Nanobody variants against a Bacillota UPF0033 domain-containing protein

The most distinctive residue of this site was the leucine that ends the target chain, an oily side chain on a face crowded with arginines. The target was a UPF0033 domain-containing protein from Bacillota, and the binder was a nanobody (VHH). All structures and binding effects were computed from modelled interfaces, not measured.

Target sequence: MATYTLNVYGEMCPAPLLKAEAKLRSMQPGDLLIMESDHSCTVRLLREHLRKLPCRFRVEEVADGIWQFRIERL

Starting nanobody: EVQLVESGGGLVQPGGSLTLSCAASGFTLSDYAAAWYRQAPGKKRELVAGISVEGESSYMDSVKGRFTISRDNAKNSVYLQMNSLRAEDTAVYYCAADRGDPNKQPYWGQGTLVTVSS

Backbone model:
Amino acid sequence: MATYTLNVYGEMCPAPLLKAEAKLRSMQPGDLLIMESDHSCTVRLLREHLRKLPCRFRVEEVADGIWQFRIERL
Amino acid sequence: EVQLVESGGGLVQPGGSLTLSCAASGFTLSDYAAAWYRQAPGKKRELVAGISVEGESSYMDSVKGRFTISRDNAKNSVYLQMNSLRAEDTAVYYCAADRGDPNKQPYWGQGTLVTVSS
């Protein structure tokens, strides 16, 4: 199992979504991607996008306006 | 009440087969990605197999060709068919489900023990 980090602070949709998908495609089953964003549009849109991919994920607000996704490649 | 309940574990000889079931109540499992994990004594819990909301399955290399994950939305359940069992497959098997709702923890079952021994 490997853990990767992707920081998309200041980035607007759809760039974070595209980066997340590209990274997940390069990962192996059981690998973890931790992604943090400071844009609320990313929470809604990325969540909708991730549901279509072979992954399991959690999302939580870790600070005011800072959202963390923990995405496990399936 | 929201639950995931695993069943089907037991004692089996090497080369044998078992079918594990993971039944959800209190929520619609078809909206969730699901996965089976296992934890052997003294080891970390590891992913075994996963199935997406869209029905795509994936497997760790150690179980490919031997294990099959499946989903039956009419029964609100996910299954793990385990064939050609080996001693190293001995573990407590857990089912988990996630939908990615903000600030929500995944659902986990209590586990079912699988023992592969002569």
């Amino acid at each position: 199992m490997a853990t990767y980090t992707l920081n998309v602070y200041g980035e607007m949709c759809p760039a974070p979504l595209l980066k997340a998908e590209a990274k997940l495609r390069s990962m192996q089953p059981g690998d973890l991607l931790i992604m943090e964003s400071d844009h609320s549009c990313t929470v809604r849109l990325l969540r909708e996008h991730l549901r279509k991919l072979p992954c399991r994920f959690r999302v939580e607000e870790v600070a005011d306006g800072i959202w963390q996704f923990r995405i496990e490649r399936l | 009440e929201v639950q995931l309940v695993e069943s089907g574990g037991g004692l089996v000889q090497p080369g044998g087969s078992l079918t594990l079931s993971c039944a959800a109540s209190g929520f619609t499992l078809s909206d969730y990605a699901a996965a089976w994990y296992r934890q052997a004594p003294g080891k970390k819990r590891e992913l075994v197999a996963g199935i997406s909301v869209e029905g795509e399955s994936s497997y760790m290399d150690s179980v490919k060709g031997r294990f099959t994950i499946s989903r039956d939305n009419a029964k609100n359940s996910v299954y793990l068919q385990m064939n050609s069992l080996r001693a190293e497959d001995t573990a407590v098997y857990y089912c988990a489900a996630d939908r990615g709702d903000p600030n929500k923890q995944p659902y986990w079952g209590q586990g079912t023990l699988v023992t592969v021994s002569s």

Numbering is sequential along each chain and follows no antibody scheme. At the start, the binder's CDR3 loop lay against target R47, R51, R56 and R58. From the binder's framework, Y37 hydrogen-bonded to target R56 and E72, while L47 rested on target P29 and the terminal L74. Every change was made in the binder, and each variant was compared with its parent, the best design up to that point.

The first variant changed D to E at position 98, where the CDR3 aspartate lay against target R56 and formed a salt bridge with it. Predicted affinity fell. The variant could not be placed reliably on the target, but since the charge was preserved, the extra methylene probably spoiled the fit.

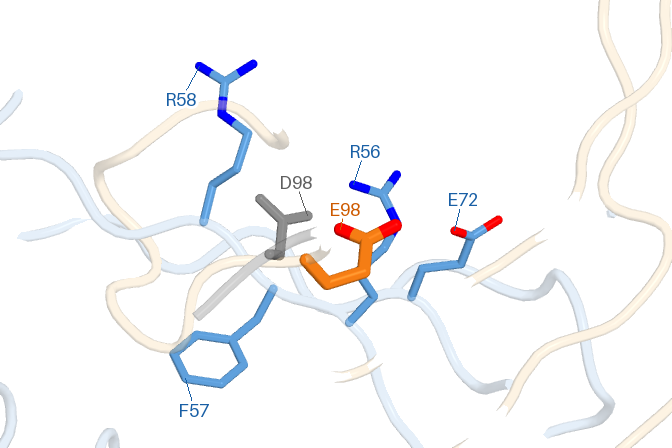
D to E at position 98, overlaid on the parent's pose, with the old side chain gray, the new one orange and target R56, F57, R58 and E72 blue. In every panel, a dashed line is a polar contact in that particular model; a bond that most other predictions lack is treated as absent in the text.

The next combined D to E at position 98 with A to S at position 35 in CDR1 and E to W at position 54 in CDR2. The alanine had grazed target L74, and the glutamate target K52. This variant ranked worse, and its binding geometry was uncertain. The change at 98 had already hurt alone, so little could be inferred about the other two.

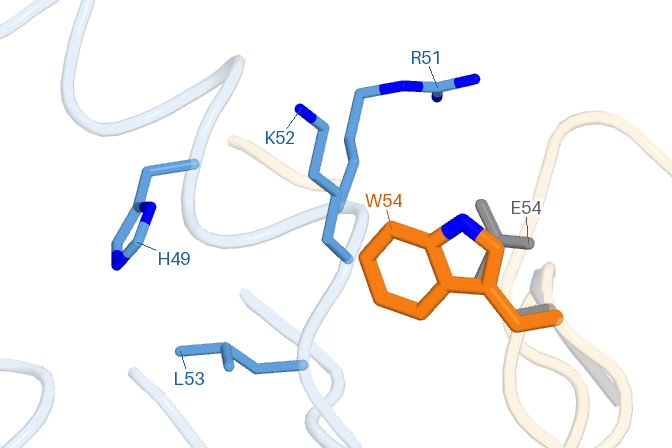
E to W at position 54, overlaid on the parent's pose near target H49, R51, K52 and L53.

D to K at position 98 reversed the charge of the residue paired with target R56. The result was a poorer predicted binder with no dependable pose. Lysine probably traded an attraction for a repulsion and, like glutamate, may have been too long.

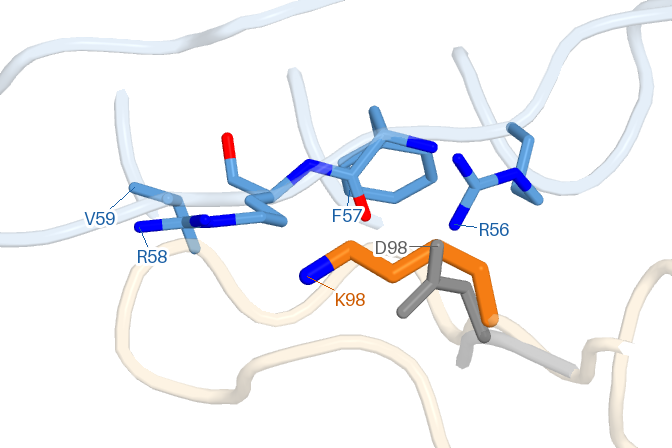
D to K at position 98, overlaid on the parent's pose beside target R56, F57, R58 and V59.

Further along CDR3, P to D at position 102 replaced a proline that rested on target R47 and V59. The modelled interaction got stronger, and this variant became the parent. D102 took over the salt bridge to target R47 from binder D101, which switched to target R51. Binder R99 no longer sat near target R47, and binder E56 paired with target R25, although binder D31 lost its backbone hydrogen bond to target R51. An extra acid apparently let the binder satisfy more of the arginines.

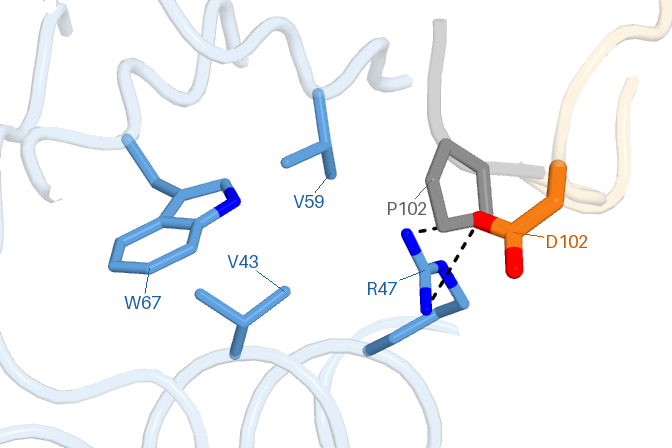
P to D at position 102, with target V43, R47, V59 and W67.

In CDR2, S to Y at position 52 put an aromatic ring where a serine had sat against target P54. Predicted affinity fell sharply. No trustworthy complex emerged, though a lack of room for tyrosine was a plausible cause.

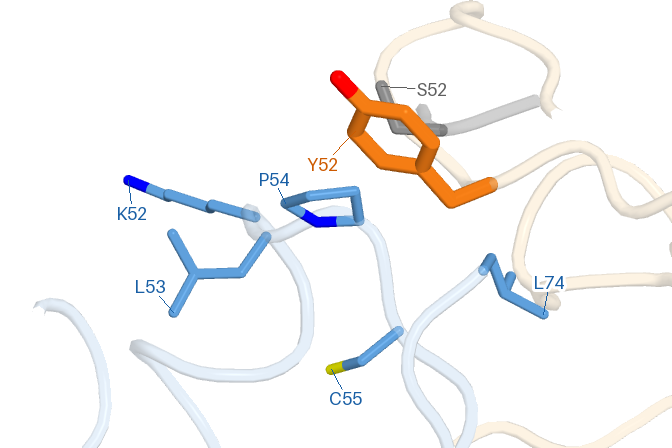
S to Y at position 52, with target K52, L53, P54, C55 and L74.

Another variant carried S to G at position 58, D to N at position 98 and D to L at position 102. The CDR2 serine had hydrogen-bonded to the backbone of target L74, and the aspartates had paired with target R56 and R47, respectively. It ranked far worse, and its contacts could not be assigned. Removing two charges and a hydroxyl together probably cost too much, but their separate shares were unknown.

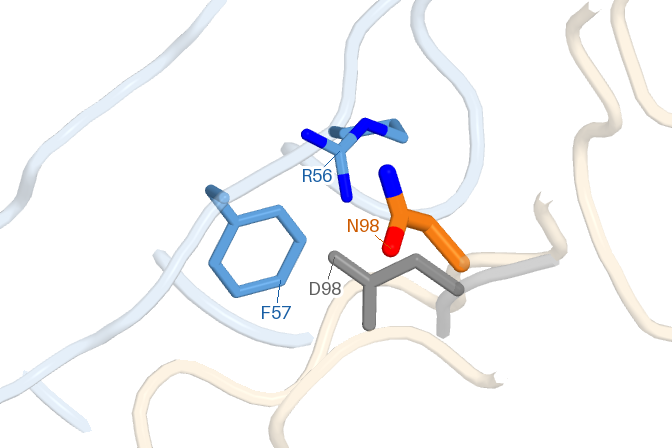
D to N at position 98, overlaid on the parent's pose next to target R56 and F57.

Three CDR3 changes followed together: R to D at position 99, G to N at position 100 and Q to D at position 105. The arginine had made a backbone hydrogen bond to target R51 while pressing a like charge against it. The glycine backbone had bonded to target R47, and the glutamine had brushed target R58. This was a better predicted binder, and all three changes were carried forward. D99 made no lasting contact and D105 stayed peripheral, while N100 lay against target F57 and bonded to its backbone. Binder D98 added a salt bridge to target R58 and binder D102 engaged target V59, though binder D101 lost its salt bridge. A more negative loop likely suited this positive surface, but no single change could be credited.

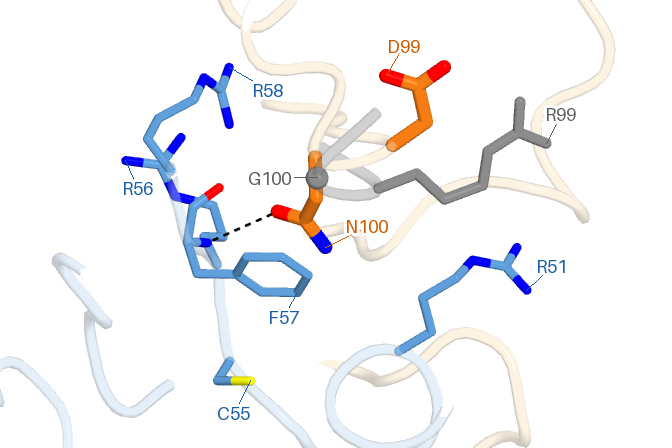
G to N at position 100 and R to D at position 99, with target R51, C55, R56, F57 and R58.

Next came G to E at position 50, S to R at position 58 and D to E at position 101. The CDR2 glycine had skimmed target L74, the serine had bonded to that leucine's backbone, and the aspartate's backbone had bonded to target R58. The modelled interaction got much weaker, with no reliable placement. Two long, charged side chains may have crowded the end of the target chain.

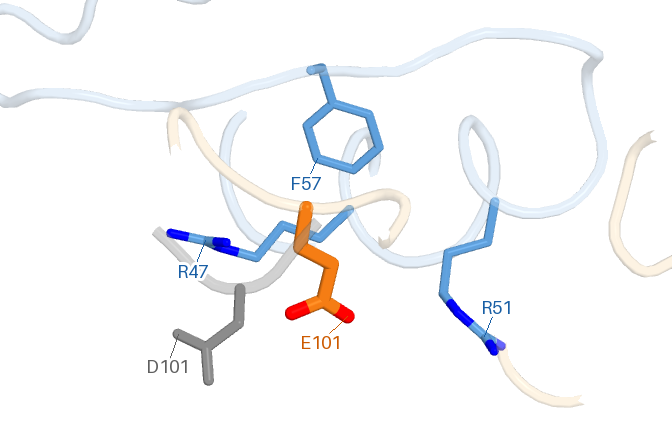
D to E at position 101, overlaid on the parent's pose with target R47, R51 and F57.

A to Y at position 34 was combined with N to A at position 100 and D to Y at position 101. The CDR1 alanine had lightly touched target L74, while the other two had hydrogen-bonded to target F57 and R58, respectively. This variant was expected to be a much weaker binder. Its pose was unresolved, leaving the added bulk and the lost negative charge as possible reasons.

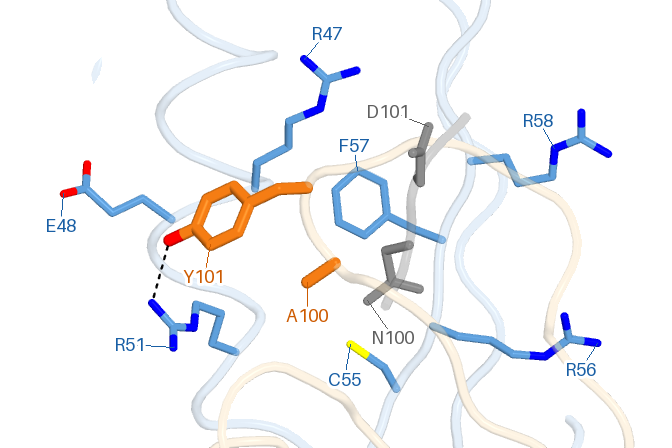
N to A at position 100 and D to Y at position 101, with target R47, R51, F57, R58 and their neighbours.

Y to T at position 59 shrank a CDR2 residue that only just reached target P29. Predicted affinity rose, making this the new parent. Threonine touched the proline just as lightly, but binder A35 now rested on target L74 and binder D102 on target R58. The local contacts did not explain the gain, which may have been indirect.

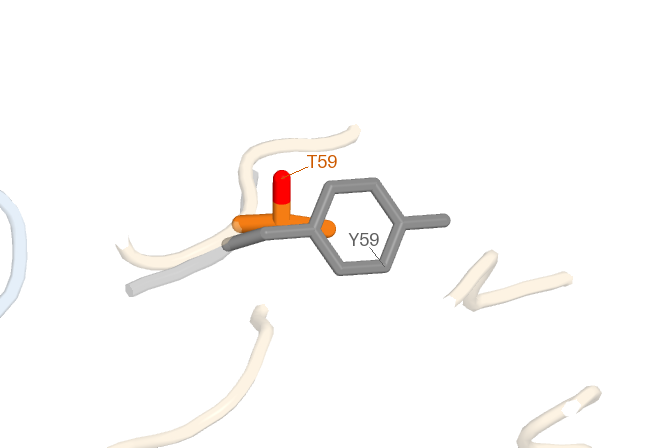
Y to T at position 59, with no target residue near enough to be drawn.

In CDR1, A to V at position 33 enlarged a residue in faint contact with target C55 and L74. The variant ranked about the same, so the parent stayed. Valine settled against target L74, but binder A35 lost its contact there, and binder S52 and S58 each gave up an interaction. The gains and losses seemed to cancel.

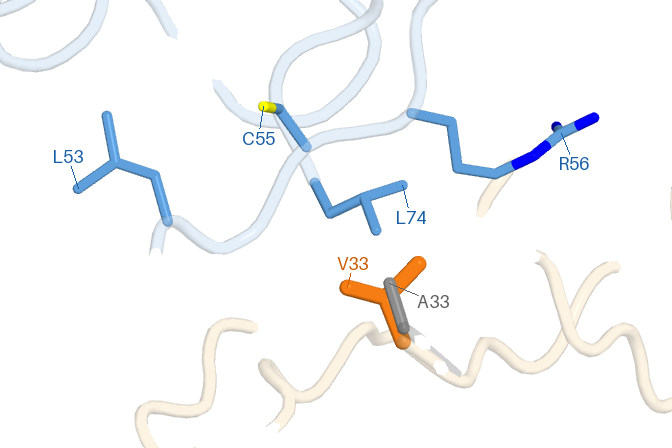
A to V at position 33, with target L53, C55, R56 and L74.

A to V at position 33 then appeared with two reversions, T to Y at position 59 and N to G at position 100. The alanine and threonine had made only marginal contacts, whereas the asparagine had lain against target R56 and F57 and bonded to the latter's backbone. The combination ranked better and became the parent. V33 now leaned on target R51, binder D31 regained its backbone bond to that arginine, and binder V53 and M60 gained packing against target K52 and P29. G100 made little contact, and binder D101 and D102 lost interactions with target R58. Since valine alone had been neutral and threonine had earlier helped, the effects probably depended on one another, perhaps with glycine freeing space near target R51.

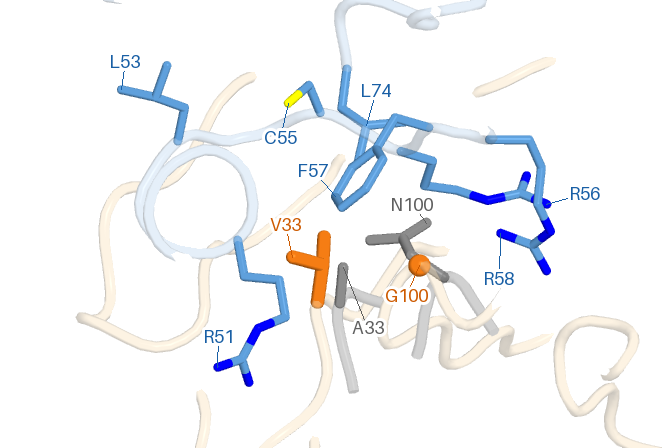
N to G at position 100 and A to V at position 33, with target R51, L53, C55, R56, F57, R58 and L74.

The following variant had D to N at position 31, D to Y at position 105 and P to N at position 106. In the parent, the backbone of D31 bonded to target R51, while D105 grazed target R58 and P106 lay against it. Predicted affinity fell steeply. N31 kept the backbone bond, and Y105 and N106 made new hydrogen bonds to target R58 and R56, but binder D102 and K104 lost theirs to target V59 and R58. The new neutral contacts apparently could not make up for these losses and the removal of two acids and a loop-stiffening proline.

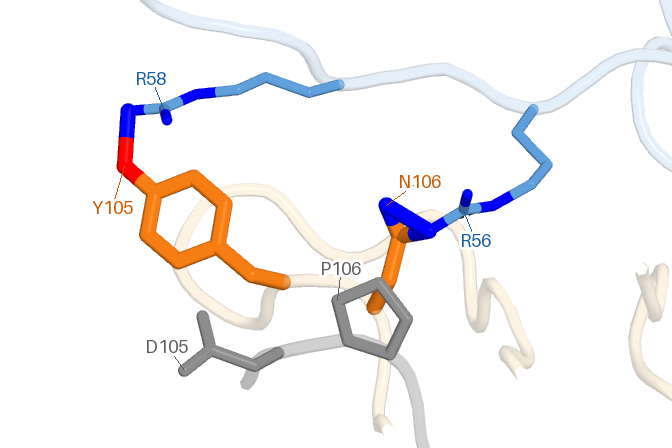
P to N at position 106 and D to Y at position 105, with target R56 and R58.

A to V at position 34, E to D at position 56 and G to P at position 100 came as a set. The alanine and glycine had hardly met the target, but the CDR2 glutamate had paired with target R25 and rested on target P54. This was a far poorer predicted binder. D56 made no salt bridge, probably because it was too short, and V34 had no stable contact. P100 lay against target R51, while binder D31 and V33 lost their hold on it, so the proline may also have contributed.

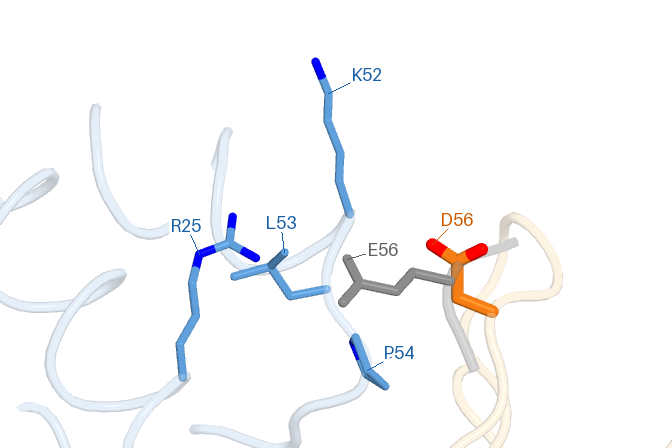
E to D at position 56, with target R25, K52, L53 and P54.

Within CDR3, D to E at position 99, D to Y at position 101 and D to N at position 105 altered three loosely engaged acids, the first near target R51 and F57 and the others near target R58. The modelled interaction got far weaker. Y101 leaned on target R47, E99 and N105 made little or no contact, and binder D102 and M60 lost contacts with target V59 and P29. Even acids without salt bridges may have helped through longer-range attraction.

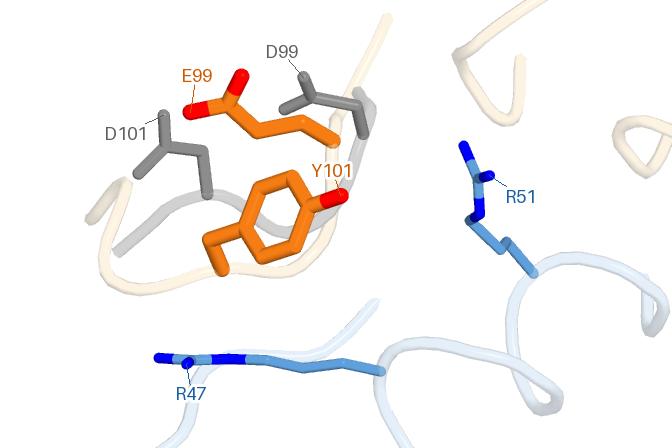
D to Y at position 101 and D to E at position 99, with target R47 and R51.

G to H at position 50 was tried with E to Q at position 54 and D to Y at position 99. The glutamate had rested against target K52, while the glycine had brushed target L74 and the aspartate target R51 and F57. The variant ranked far worse and gave no convincing pose. Losing two acids was one likely cost, and crowding at 50 would also fit the earlier variant with glutamate there.

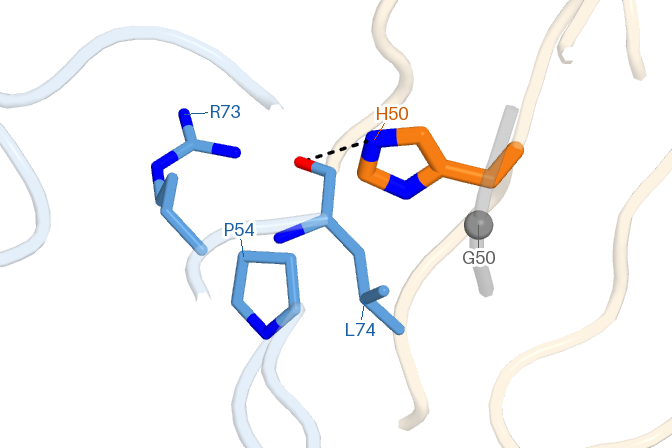
G to H at position 50, with target P54, R73 and L74.

The best design overall was the one that joined V33 with the restored Y59 and G100. It ranked far better than the start and had a confidently predicted interface. Its net changes were A to V at position 33, R to D at position 99, P to D at position 102 and Q to D at position 105.

Final nanobody: EVQLVESGGGLVQPGGSLTLSCAASGFTLSDYVAAWYRQAPGKKRELVAGISVEGESSYMDSVKGRFTISRDNAKNSVYLQMNSLRAEDTAVYYCAADDGDDNKDPYWGQGTLVTVSS

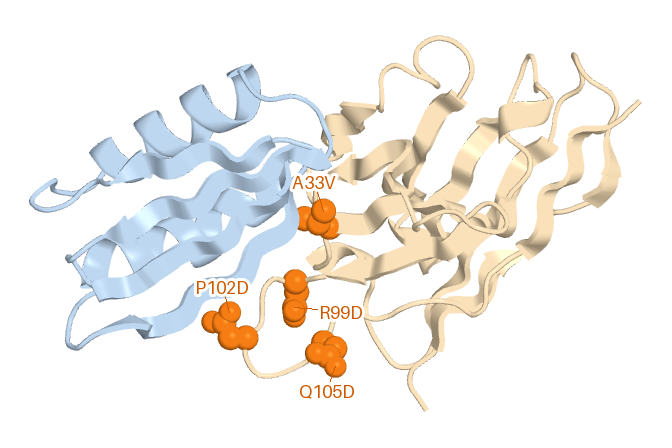
The whole final complex, with the target pale blue, the binder pale orange and the side chains that differ from the start as orange spheres.

Against this target, the predictions favored an acidic binder with carboxylates of the right reach: aspartate at 98 for target R56 and R58, aspartate at 102 for target R47 and the V59 backbone, and glutamate at 56 for target R25. Single changes supported the first two, while the case for E56 and the surrounding acids at 99, 101 and 105 rested on combined changes. Around these charges, the favored binder kept hydrogen bonds from Y37, S52 and S58. It also set nonpolar A35, L47 and M60 against the patch formed by target P29 and L74, with V33 on target R51 and P106 on target R58.

The predictions disfavored a longer or positive side chain at binder position 98 and a bulky one at 52. Less directly, they argued against large residues at 50 and 58, a shorter acid at 56, and trading CDR3 acids for neutral or aromatic residues, even when the replacements made new contacts.